Walking through the redesign of a nanobody against PqqD

The target is the pyrroloquinoline quinone biosynthesis protein PqqD, from a bacterium of the candidate phyla, and the binder is a nanobody.

Target sequence: MQLNILNKKPKRLWEWREYKKGSLIENGIVLNKTATFIWKLCDGKRSVNQIIREVLKKYNTSEERVKGDVLDWIETLLKEKTIELN

Starting nanobody: QVQLQESGGGLVQAGDSLRLSCAASGRTSSINLMGWFRQAPGKEREFVAASAEETYYADSVKGRFTISRNNAKNTVYLQMNSLKPEDTAVYYCVALLPRPGLRIDNLKSADYWGQGTQVTVSS

Predicted complex (target, then binder):
Amino acid sequence: MQLNILNKKPKRLWEWREYKKGSLIENGIVLNKTATFIWKLCDGKRSVNQIIREVLKKYNTSEERVKGDVLDWIETLLKEKTIELN
Amino acid sequence: QVQLQESGGGLVQAGDSLRLSCAASGRTSSINLMGWFRQAPGKEREFVAASAEETYYADSVKGRFTISRNNAKNTVYLQMNSLKPEDTAVYYCVALLPRPGLRIDNLKSADYWGQGTQVTVSS
């Protein structure tokens, strides 16, 4: 059985602060503006698919590129226990 | 590939100031972010400050510490004012290389770490 991460709903687990050009998550992760955009959508109410759609509205690039990048982003933050998936 | 050399640590009294330096050498033209972690005896390493497109600080040091960077020298500085005994730690310089696409600068898994410089703040 392959995990379908696309239907899961990522939720932020750490205190964080937004700055003008990015964000600091209190575990020592710094996000640029693009990563901050995605981070703000990780409210436990939106699926990964819905997040991908929001990124596609904002950027002129292929769905395959966005999907790959978002999944890599999710994996990184899961590894660092910075988000959880519901 | 990249070597980080910290300097400026020492023994000071509470309320004093200290300035740390970290010089990067090697393939430094591609360094995206530099910053500092610290580790007190018996504790896990904790984030202190980072210099990227702007500066970022842990809550415990905000308002007291200032990070700055000299890109021509590939050197980052940490000015530490109003030092407290709780600031006693080994301070590590860290560096991250740029990543394309969606960027997460994970300093906990920084590409390069210095050897550390001891800061001791006595009461």
């Amino acid at each position: 059985m392959q995990l379908n991460i696309l239907n899961k709903k990522p939720k932020r687990l750490w205190e964080w602060r937004e700055y003008k050009k990015g964000s600091l998550i209190e575990n020592g992760i710094v996000l640029n503006k693009t990563a901050t955009f995605i981070w703000k959508l990780c409210d436990g109410k939106r699926s990964v698919n819905q997040i991908i759609r929001e990124v596609l509205k904002k950027y002129n690039t292929s769905e395959e590129r966005v999907k790959g990048d978002v999944l890599d982003w999710i994996e990184t933050l899961l590894k660092e226990k910075t988000i959880e998936l519901n | 590939q990249v070597q980080l050399q910290e300097s400026g640590g020492g023994l000071v009294q509470a309320g004093d100031s200290l300035r740390l330096s970290c010089a990067a050498s090697g393939r430094t033209s591609s360094i995206n972010l530099m910053g500092w972690f610290r580790q007190a005896p018996g504790k896990e390493r904790e984030f202190v400050a980072a210099s990227a497109e702007e500066t970022y600080y842990a809550d415990s040091v905000k308002g007291r510490f200032t990070i700055s960077r000299n890109n021509a020298k590939n050197t980052v500085y940490l000015q530490m004012n109003s030092l407290k005994p709780e600031d006693t730690a080994v301070y590590y310089c860290v560096a991250l290389l740029p990543r394309p696409g969606l960027r997460i600068d994970n300093l906990k898994s920084a590409d390069y770490w210095g050897q550390g410089t001891q800061v001791t703040v006595s009461s």

Every structure here, and every statement about binding, is a computed prediction and not a laboratory measurement. Residues are numbered sequentially along each chain as shown, not by an antibody scheme.

Trial 1 makes one swap in the starting nanobody, which is the first parent sequence: I104V. I104 sits in CDR3, the longest binding loop, where its side chain packs against the target's L31, W73, T76 and L77. Per the run, I104V appears to be neutral for predicted binding, so the parent sequence keeps I104. The new V104 still packs against L31, W73 and L77 but no longer reaches T76. Valine is slightly smaller than isoleucine and just as greasy, which probably explains why so little changes.

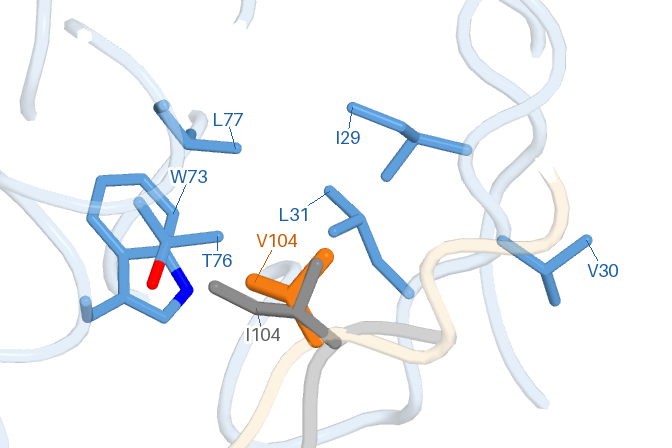
Close-up of I104V, with the old side chain in gray, the new one in orange and the target's residues, including L31, W73, T76 and L77, in blue. These views use one predicted model apiece and draw its polar contacts as dashes; the text counts only contacts that most of the models share.

Trial 2 returns to the same parent sequence and tries L107E, also in CDR3. L107 forms a backbone-to-backbone hydrogen bond with the target's G28, on a strand. For L107E, predicted binding to the target is lower, and L107 stays. The model gives no trustworthy placement for E107, so its contacts can't be compared. The old bond used only backbone atoms, so its loss isn't a given; a plausible inference is that a polar, charged side chain is poorly suited to this spot beside the strand.

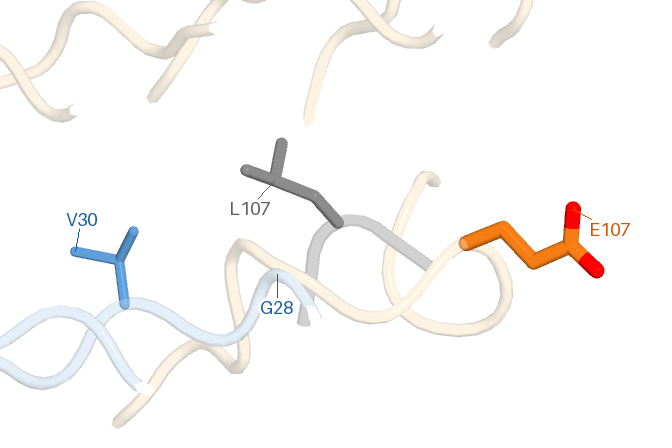
Close-up of L107E, with the variant laid onto the earlier design's pose, near the target's G28 and V30.

Trial 3 combines four swaps: A58Y and D59A in CDR2, and G101A and L102V in CDR3. In the parent sequence, A58 only grazes the target's R17 and E26. D59 forms a salt bridge with R17 but also lies near E26, which carries the same negative charge. G101 lightly touches N32, and L102 packs against T34, I38 and D69 on the target's helices. Following these swaps, the modelled complex shows impaired binding, and none is carried forward. The new residues can't be placed with confidence. Trimming L102 to valine removes some greasy bulk and may contribute, but with four swaps at once the blame can't be assigned.

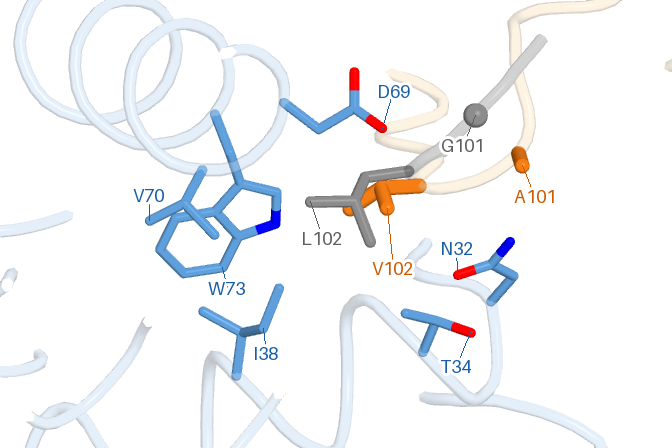
Close-up of L102V and G101A, with the target's N32, T34, I38 and D69 among the residues drawn.

Trial 4 is another set of four on the same parent sequence: E53D in CDR2, with L102G, R103P and I104V in CDR3. E53 packs against the target's K21, L102 against T34, I38 and D69, R103 against N32, and I104 against L31, W73, T76 and L77. Due to this combination, the predicted interaction is undermined, and the parent sequence stands. Again there is no dependable pose to read. I104V made little difference alone in trial 1, so suspicion falls on the other three. L102G strips away a whole hydrophobic side chain, a likely but unproven contributor.

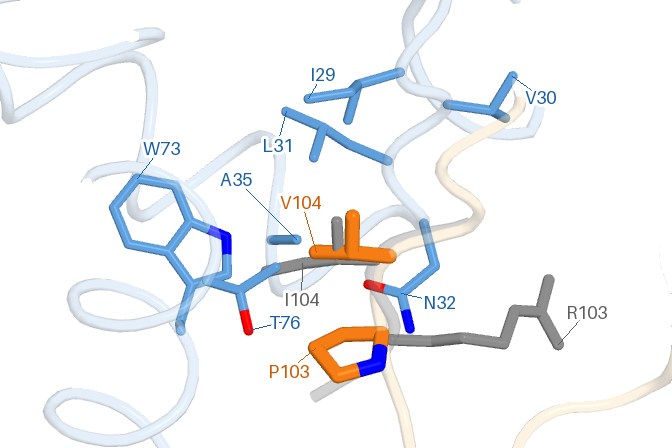
Close-up of I104V and R103P, with the target's L31, N32, W73 and T76 among the residues drawn.

Trial 5 tests position 102 alone, with L102M. The old leucine is the one packed against the target's T34, I38 and D69. Per the model, L102M probably lowers affinity for the target, so L102 stays. Methionine is also hydrophobic and similar in size, so simple chemistry doesn't account for the drop, and the uncertain pose offers no contacts that would.

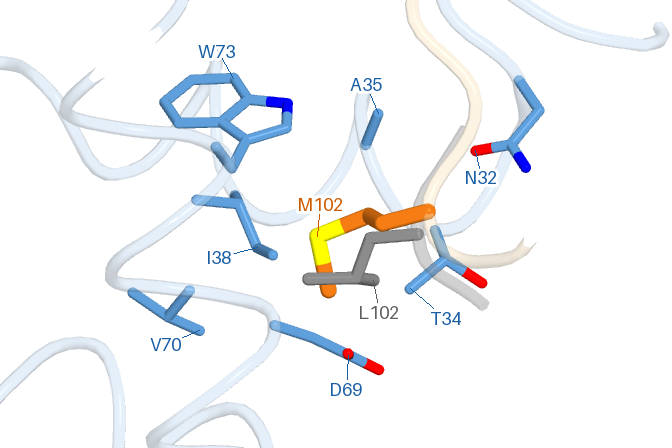
Close-up of L102M, with the target's T34, I38 and D69 among the residues drawn.

Trial 6 makes four swaps together: E53M and D59L in CDR2, and N106L and L107G in CDR3. E53 packs against the target's K21. D59 has its salt bridge with R17 and its uneasy closeness to E26. N106 packs against I29 and E80 and hydrogen-bonds to E80, while L107 has its backbone bond to G28. Per the run, the four swaps together appear to boost predicted binding, and all four are carried into a new parent sequence.

The new contacts are mixed. M53 packs against K21 and now N32, and L59 packs against R17. But L106 merely brushes I29, G107 merely brushes G28, and both of the old hydrogen bonds are gone. Elsewhere, I104 loses its packing on T76 and L77, and K108 its packing on N27. Removing D59's negative charge from beside E26 may help, but the contacts as a whole don't explain the gain, and no one swap can claim it.

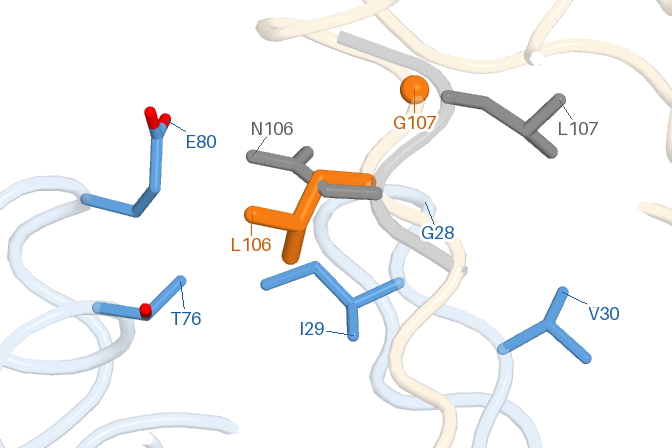
Close-up of N106L and L107G, with the target's G28, I29 and E80 among the residues drawn.

Trial 7 alters one of the newly adopted residues, with L59P. L59, in CDR2, packs against the target's R17. For L59P, predicted binding to the target is far lower, and L59 is kept. P59 has no reliable modelled position. Proline's ring restricts the backbone, so the loop may no longer settle as it did; that is an inference, not something the contacts show.

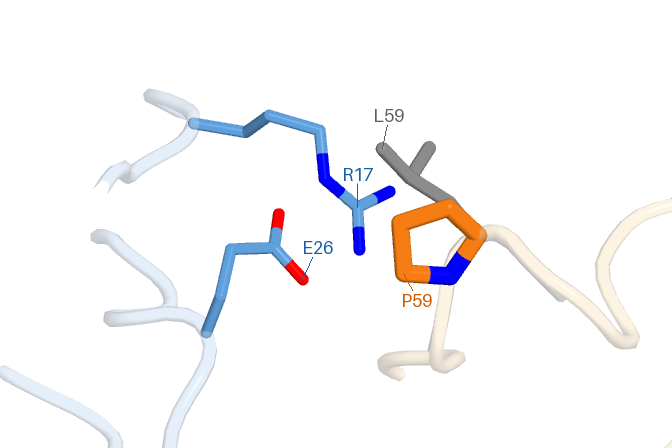
Close-up of L59P, with the variant laid onto the earlier design's pose, near the target's R17 and E26.

Trial 8 tries E54L, also in CDR2. The side chain of E54 hydrogen-bonds to the backbone of the target's K20 and K21, in a loop, and packs against Y19 and K21. Following E54L, the modelled complex shows severely impaired binding, so E54 remains. Although L54 itself can't be placed confidently, leucine's side chain can't form hydrogen bonds and has no negative charge to offer the lysines, which is the likely reason.

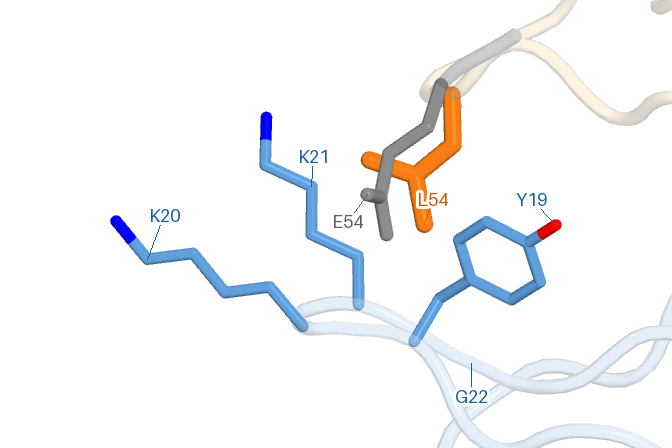
Close-up of E54L, with the variant laid onto the earlier design's pose, near the target's Y19, K20 and K21.

Trial 9 moves two positions along CDR2 to Y56V. Y56 lays its aromatic side chain against the target's Y19, L24 and V30, all on strands. Due to Y56V, the predicted interaction is severely undermined, and Y56 stays. The model no longer settles on a clear pose. Valine is hydrophobic but much smaller and lacks the ring, so it probably can't cover the same surface.

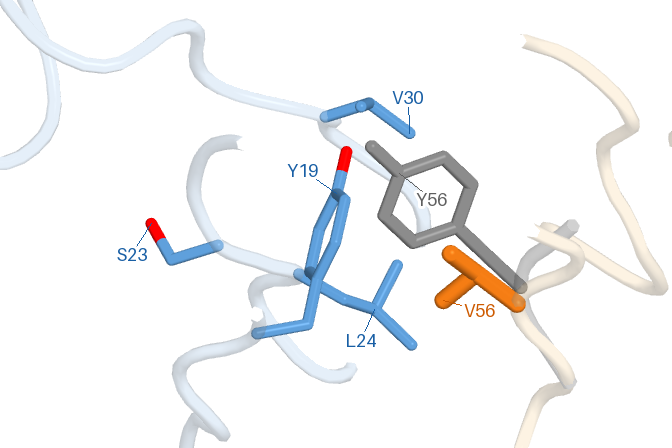
Close-up of Y56V, with the target's Y19, L24 and V30 among the residues drawn.

Trial 10 joins L33T in CDR1, Y56G in CDR2, and G101A and I104Y in CDR3. L33 packs against the target's V30, and Y56 against Y19, L24 and V30. G101 grazes D69, and I104, in this parent sequence, only lightly touches I29, V30 and L31. Per the model, this combination probably lowers affinity for the target by a wide margin, and nothing is carried forward. No trustworthy contacts remain to compare. Y56G removes the same aromatic packing that was missing in trial 9, so it is a reasonable suspect, though the other three swaps may share the blame.

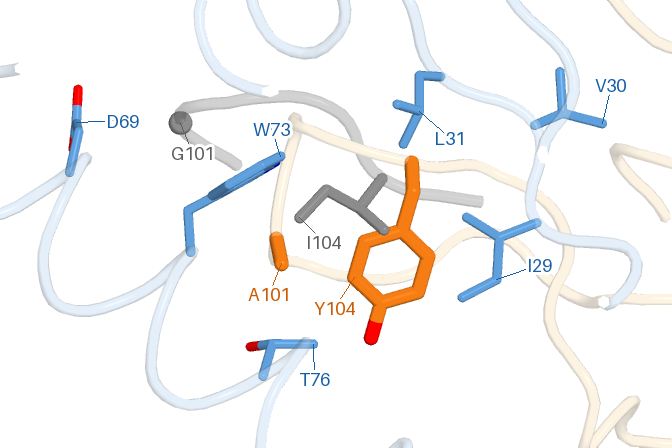
Close-up of I104Y and G101A, with the target's I29, V30, L31 and D69 among the residues drawn.

Trial 11 comes back to position 107 in CDR3, now a glycine, with G107D. G107 makes only slight contact with the target's G28. Per the run, G107D appears to compromise predicted binding severely, and the glycine stays. The pose is too uncertain to show what D107 touches. As with L107E, a charged, polar side chain arrives beside the strand, and it may be unwelcome there.

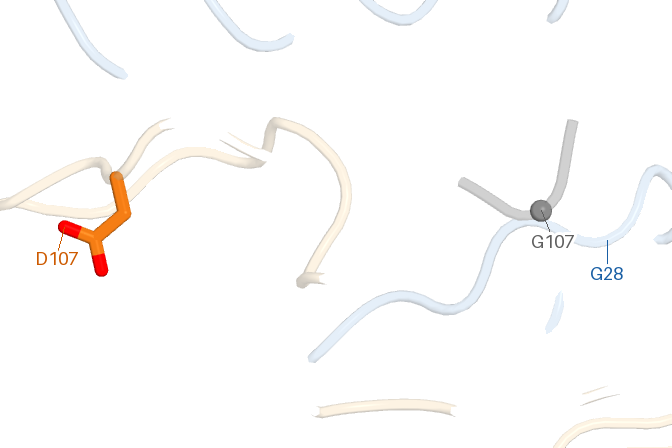
Close-up of G107D, with the variant laid onto the earlier design's pose, near the target's G28.

Trial 12 swaps R103Y, in the same loop. R103 lightly touches the target's N32 and A35. For R103Y, predicted binding to the target is far lower, so R103 is retained. Y103 has no dependable placement. The swap trades a positive charge for an aromatic ring, but R103's light contacts don't explain so large a loss.

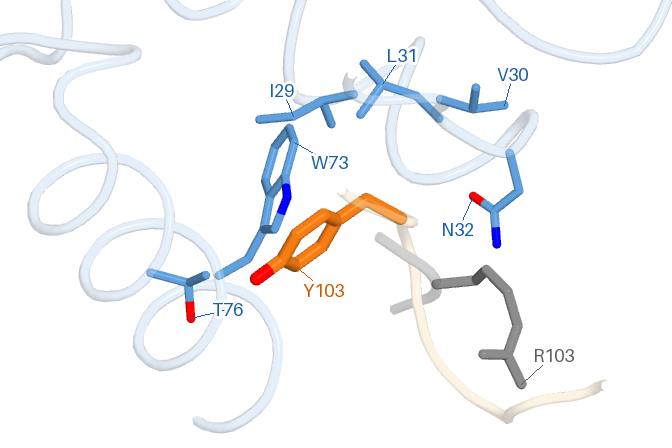
Close-up of R103Y, with the target's L31, N32 and W73 among the residues drawn.

Trial 13 offers position 107 a polar side chain without a charge, G107Q. The old glycine still does no more than graze the target's G28. Following G107Q, the modelled complex shows severely impaired binding, and G107 stays once more. There is no firm pose for Q107. Since glutamine is neutral, charge alone can't explain the failures here; a sizeable polar side chain is the feature shared by E, D and Q.

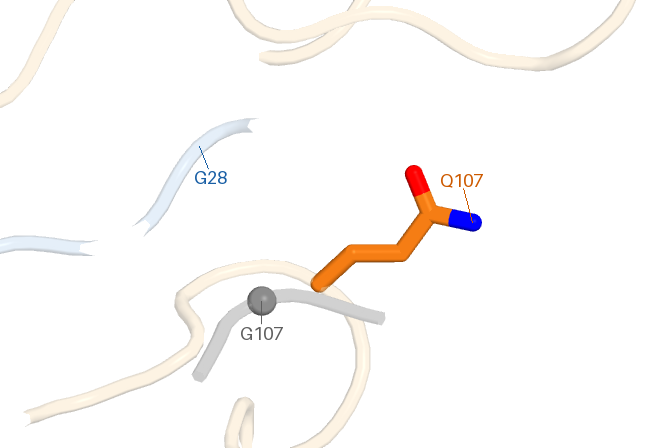
Close-up of G107Q, near the target's G28.

Trial 14 revisits position 102 with L102F. L102 packs against the target's T34, I38 and D69. Due to L102F, the predicted interaction is reinforced, and F102 joins the parent sequence. F102 keeps all three of those contacts, adds packing against V66 and V70, and makes a backbone hydrogen bond to N32. The larger aromatic side chain probably fills more of this largely hydrophobic site between the helices.

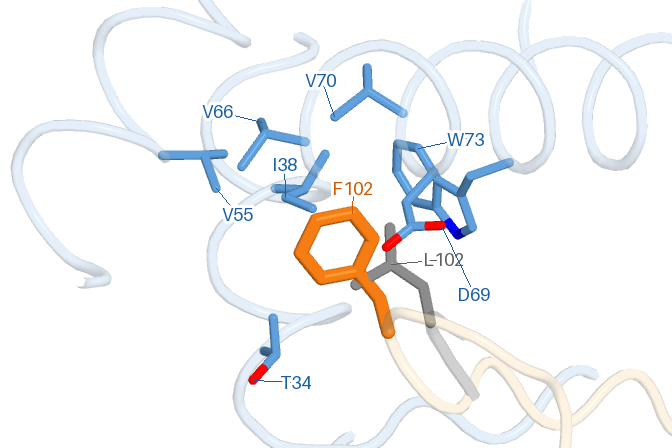
Close-up of L102F, with the target's T34, I38, V66, D69 and V70 among the residues drawn.

Trial 15 takes the neighboring residue, G101L. G101 just touches the target's D69. Per the model, G101L probably does not alter affinity for the target, and the parent sequence keeps its glycine. L101 does pack against D69, but a greasy side chain gains little from a charged partner, which may be why the extra contact brings no clear benefit.

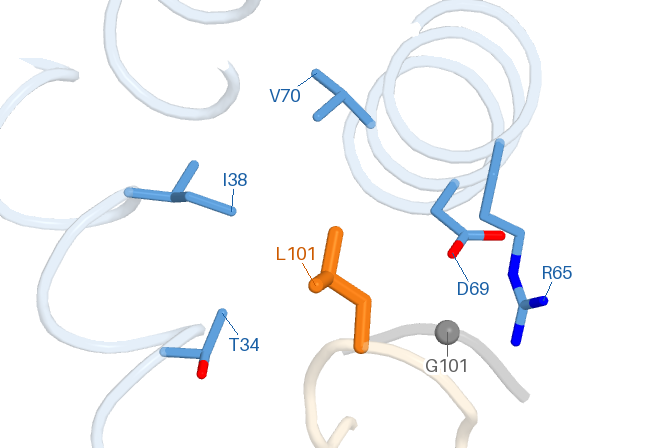
Close-up of G101L, with the target's T34, R65 and D69 among the residues drawn.

Trial 16 makes four swaps in CDR3: F102K, G107V, K108L and S109R. F102 packs against the target's T34, I38, V66, D69 and V70, with its backbone bonded to N32. G107 grazes G28 and I29, K108 grazes E80, and S109 hydrogen-bonds to E80. Per the run, the combination appears to compromise predicted binding severely, and all four are dropped. None of the new residues can be placed reliably. F102K would put a positive charge where an aromatic ring sat among hydrophobic residues, a likely contributor, but the trial can't separate it from the rest.

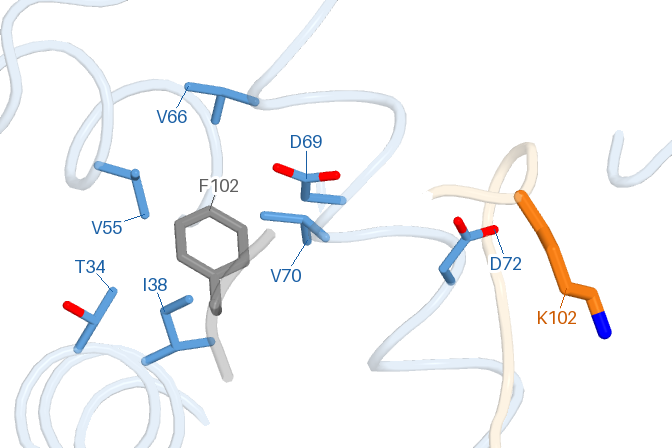
Close-up of F102K, with the variant laid onto the earlier design's pose, near the target's T34, I38, V66, D69 and V70.

Trial 17 swaps L106R, in CDR3. L106 barely meets the target's I29. For L106R, predicted binding to the target is much higher, and R106 enters the parent sequence. R106 itself touches only W73 and T76, and lightly. The larger changes lie elsewhere: the binder's R99, present from the start, now forms a salt bridge with the target's D72 and hydrogen-bonds to the backbone of D69. F102 gains packing on T61 but loses I38, and S109 loses its bond to E80. The new charge pairing at R99 may account for much of the gain, though why a swap at 106 brings it about isn't clear from the contacts.

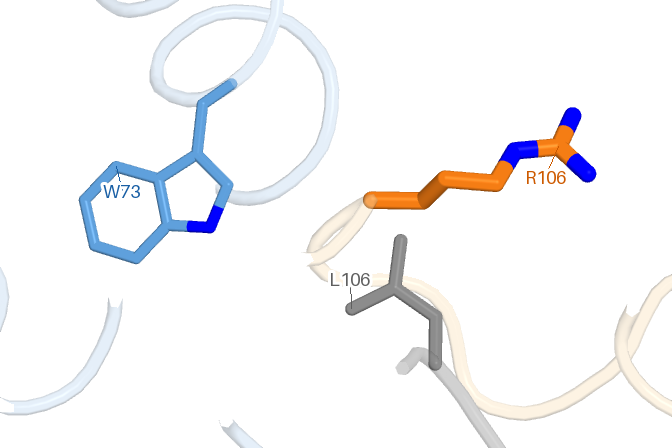
Close-up of L106R, with the old binder laid onto the new pose, near the target's W73.

The overall best design is therefore the one from trial 17. It carries E53M, D59L, L102F, N106R and L107G relative to the start, and its predicted binding is far better.

Final nanobody: QVQLQESGGGLVQAGDSLRLSCAASGRTSSINLMGWFRQAPGKEREFVAASAMETYYALSVKGRFTISRNNAKNTVYLQMNSLKPEDTAVYYCVALLPRPGFRIDRGKSADYWGQGTQVTVSS

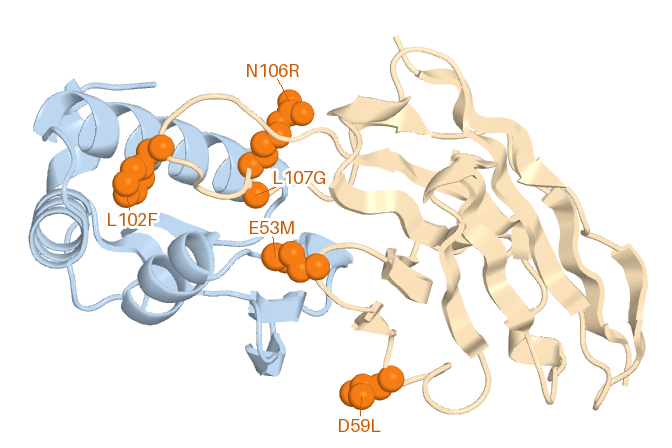
The whole final complex, with the target in pale blue, the binder in pale orange and the side chains that differ from the start as orange spheres.

What does this target want from a binder? The predictions favor a hydrophobic CDR3 anchored by a large aromatic at 102. In the final model F102 packs against the target's T34, V55, Y59, T61, R65, V66 and D69. Phenylalanine beat leucine there, methionine did worse than leucine, and the combinations bringing in valine, glycine or lysine all failed. Beside it, I104 packs against A35, I38, V70 and W73; valine served about equally well in the starting design, so a mid-sized aliphatic seems enough.

In CDR2, the predictions favor a tyrosine at 56 against Y19, L24 and V30, and a glutamate at 54 to bond with the backbone of K20 and K21. Leucine at 59 and methionine at 53 belong to the best design, but they arrived together with other swaps, so their separate worth is unknown. Positive charge looks useful facing the target's D69 and D72, where R99 sits, although R99 itself was never varied. Arginine at 103 is also best left alone, for reasons the contacts don't reveal.

The predictions advise against polar side chains at 107, where E, D and Q all failed, against proline at 59, and against shrinking Y56. They also carry a broader lesson: a swap's own contacts may not tell its whole story, since R106 touches little while the contacts around it shift.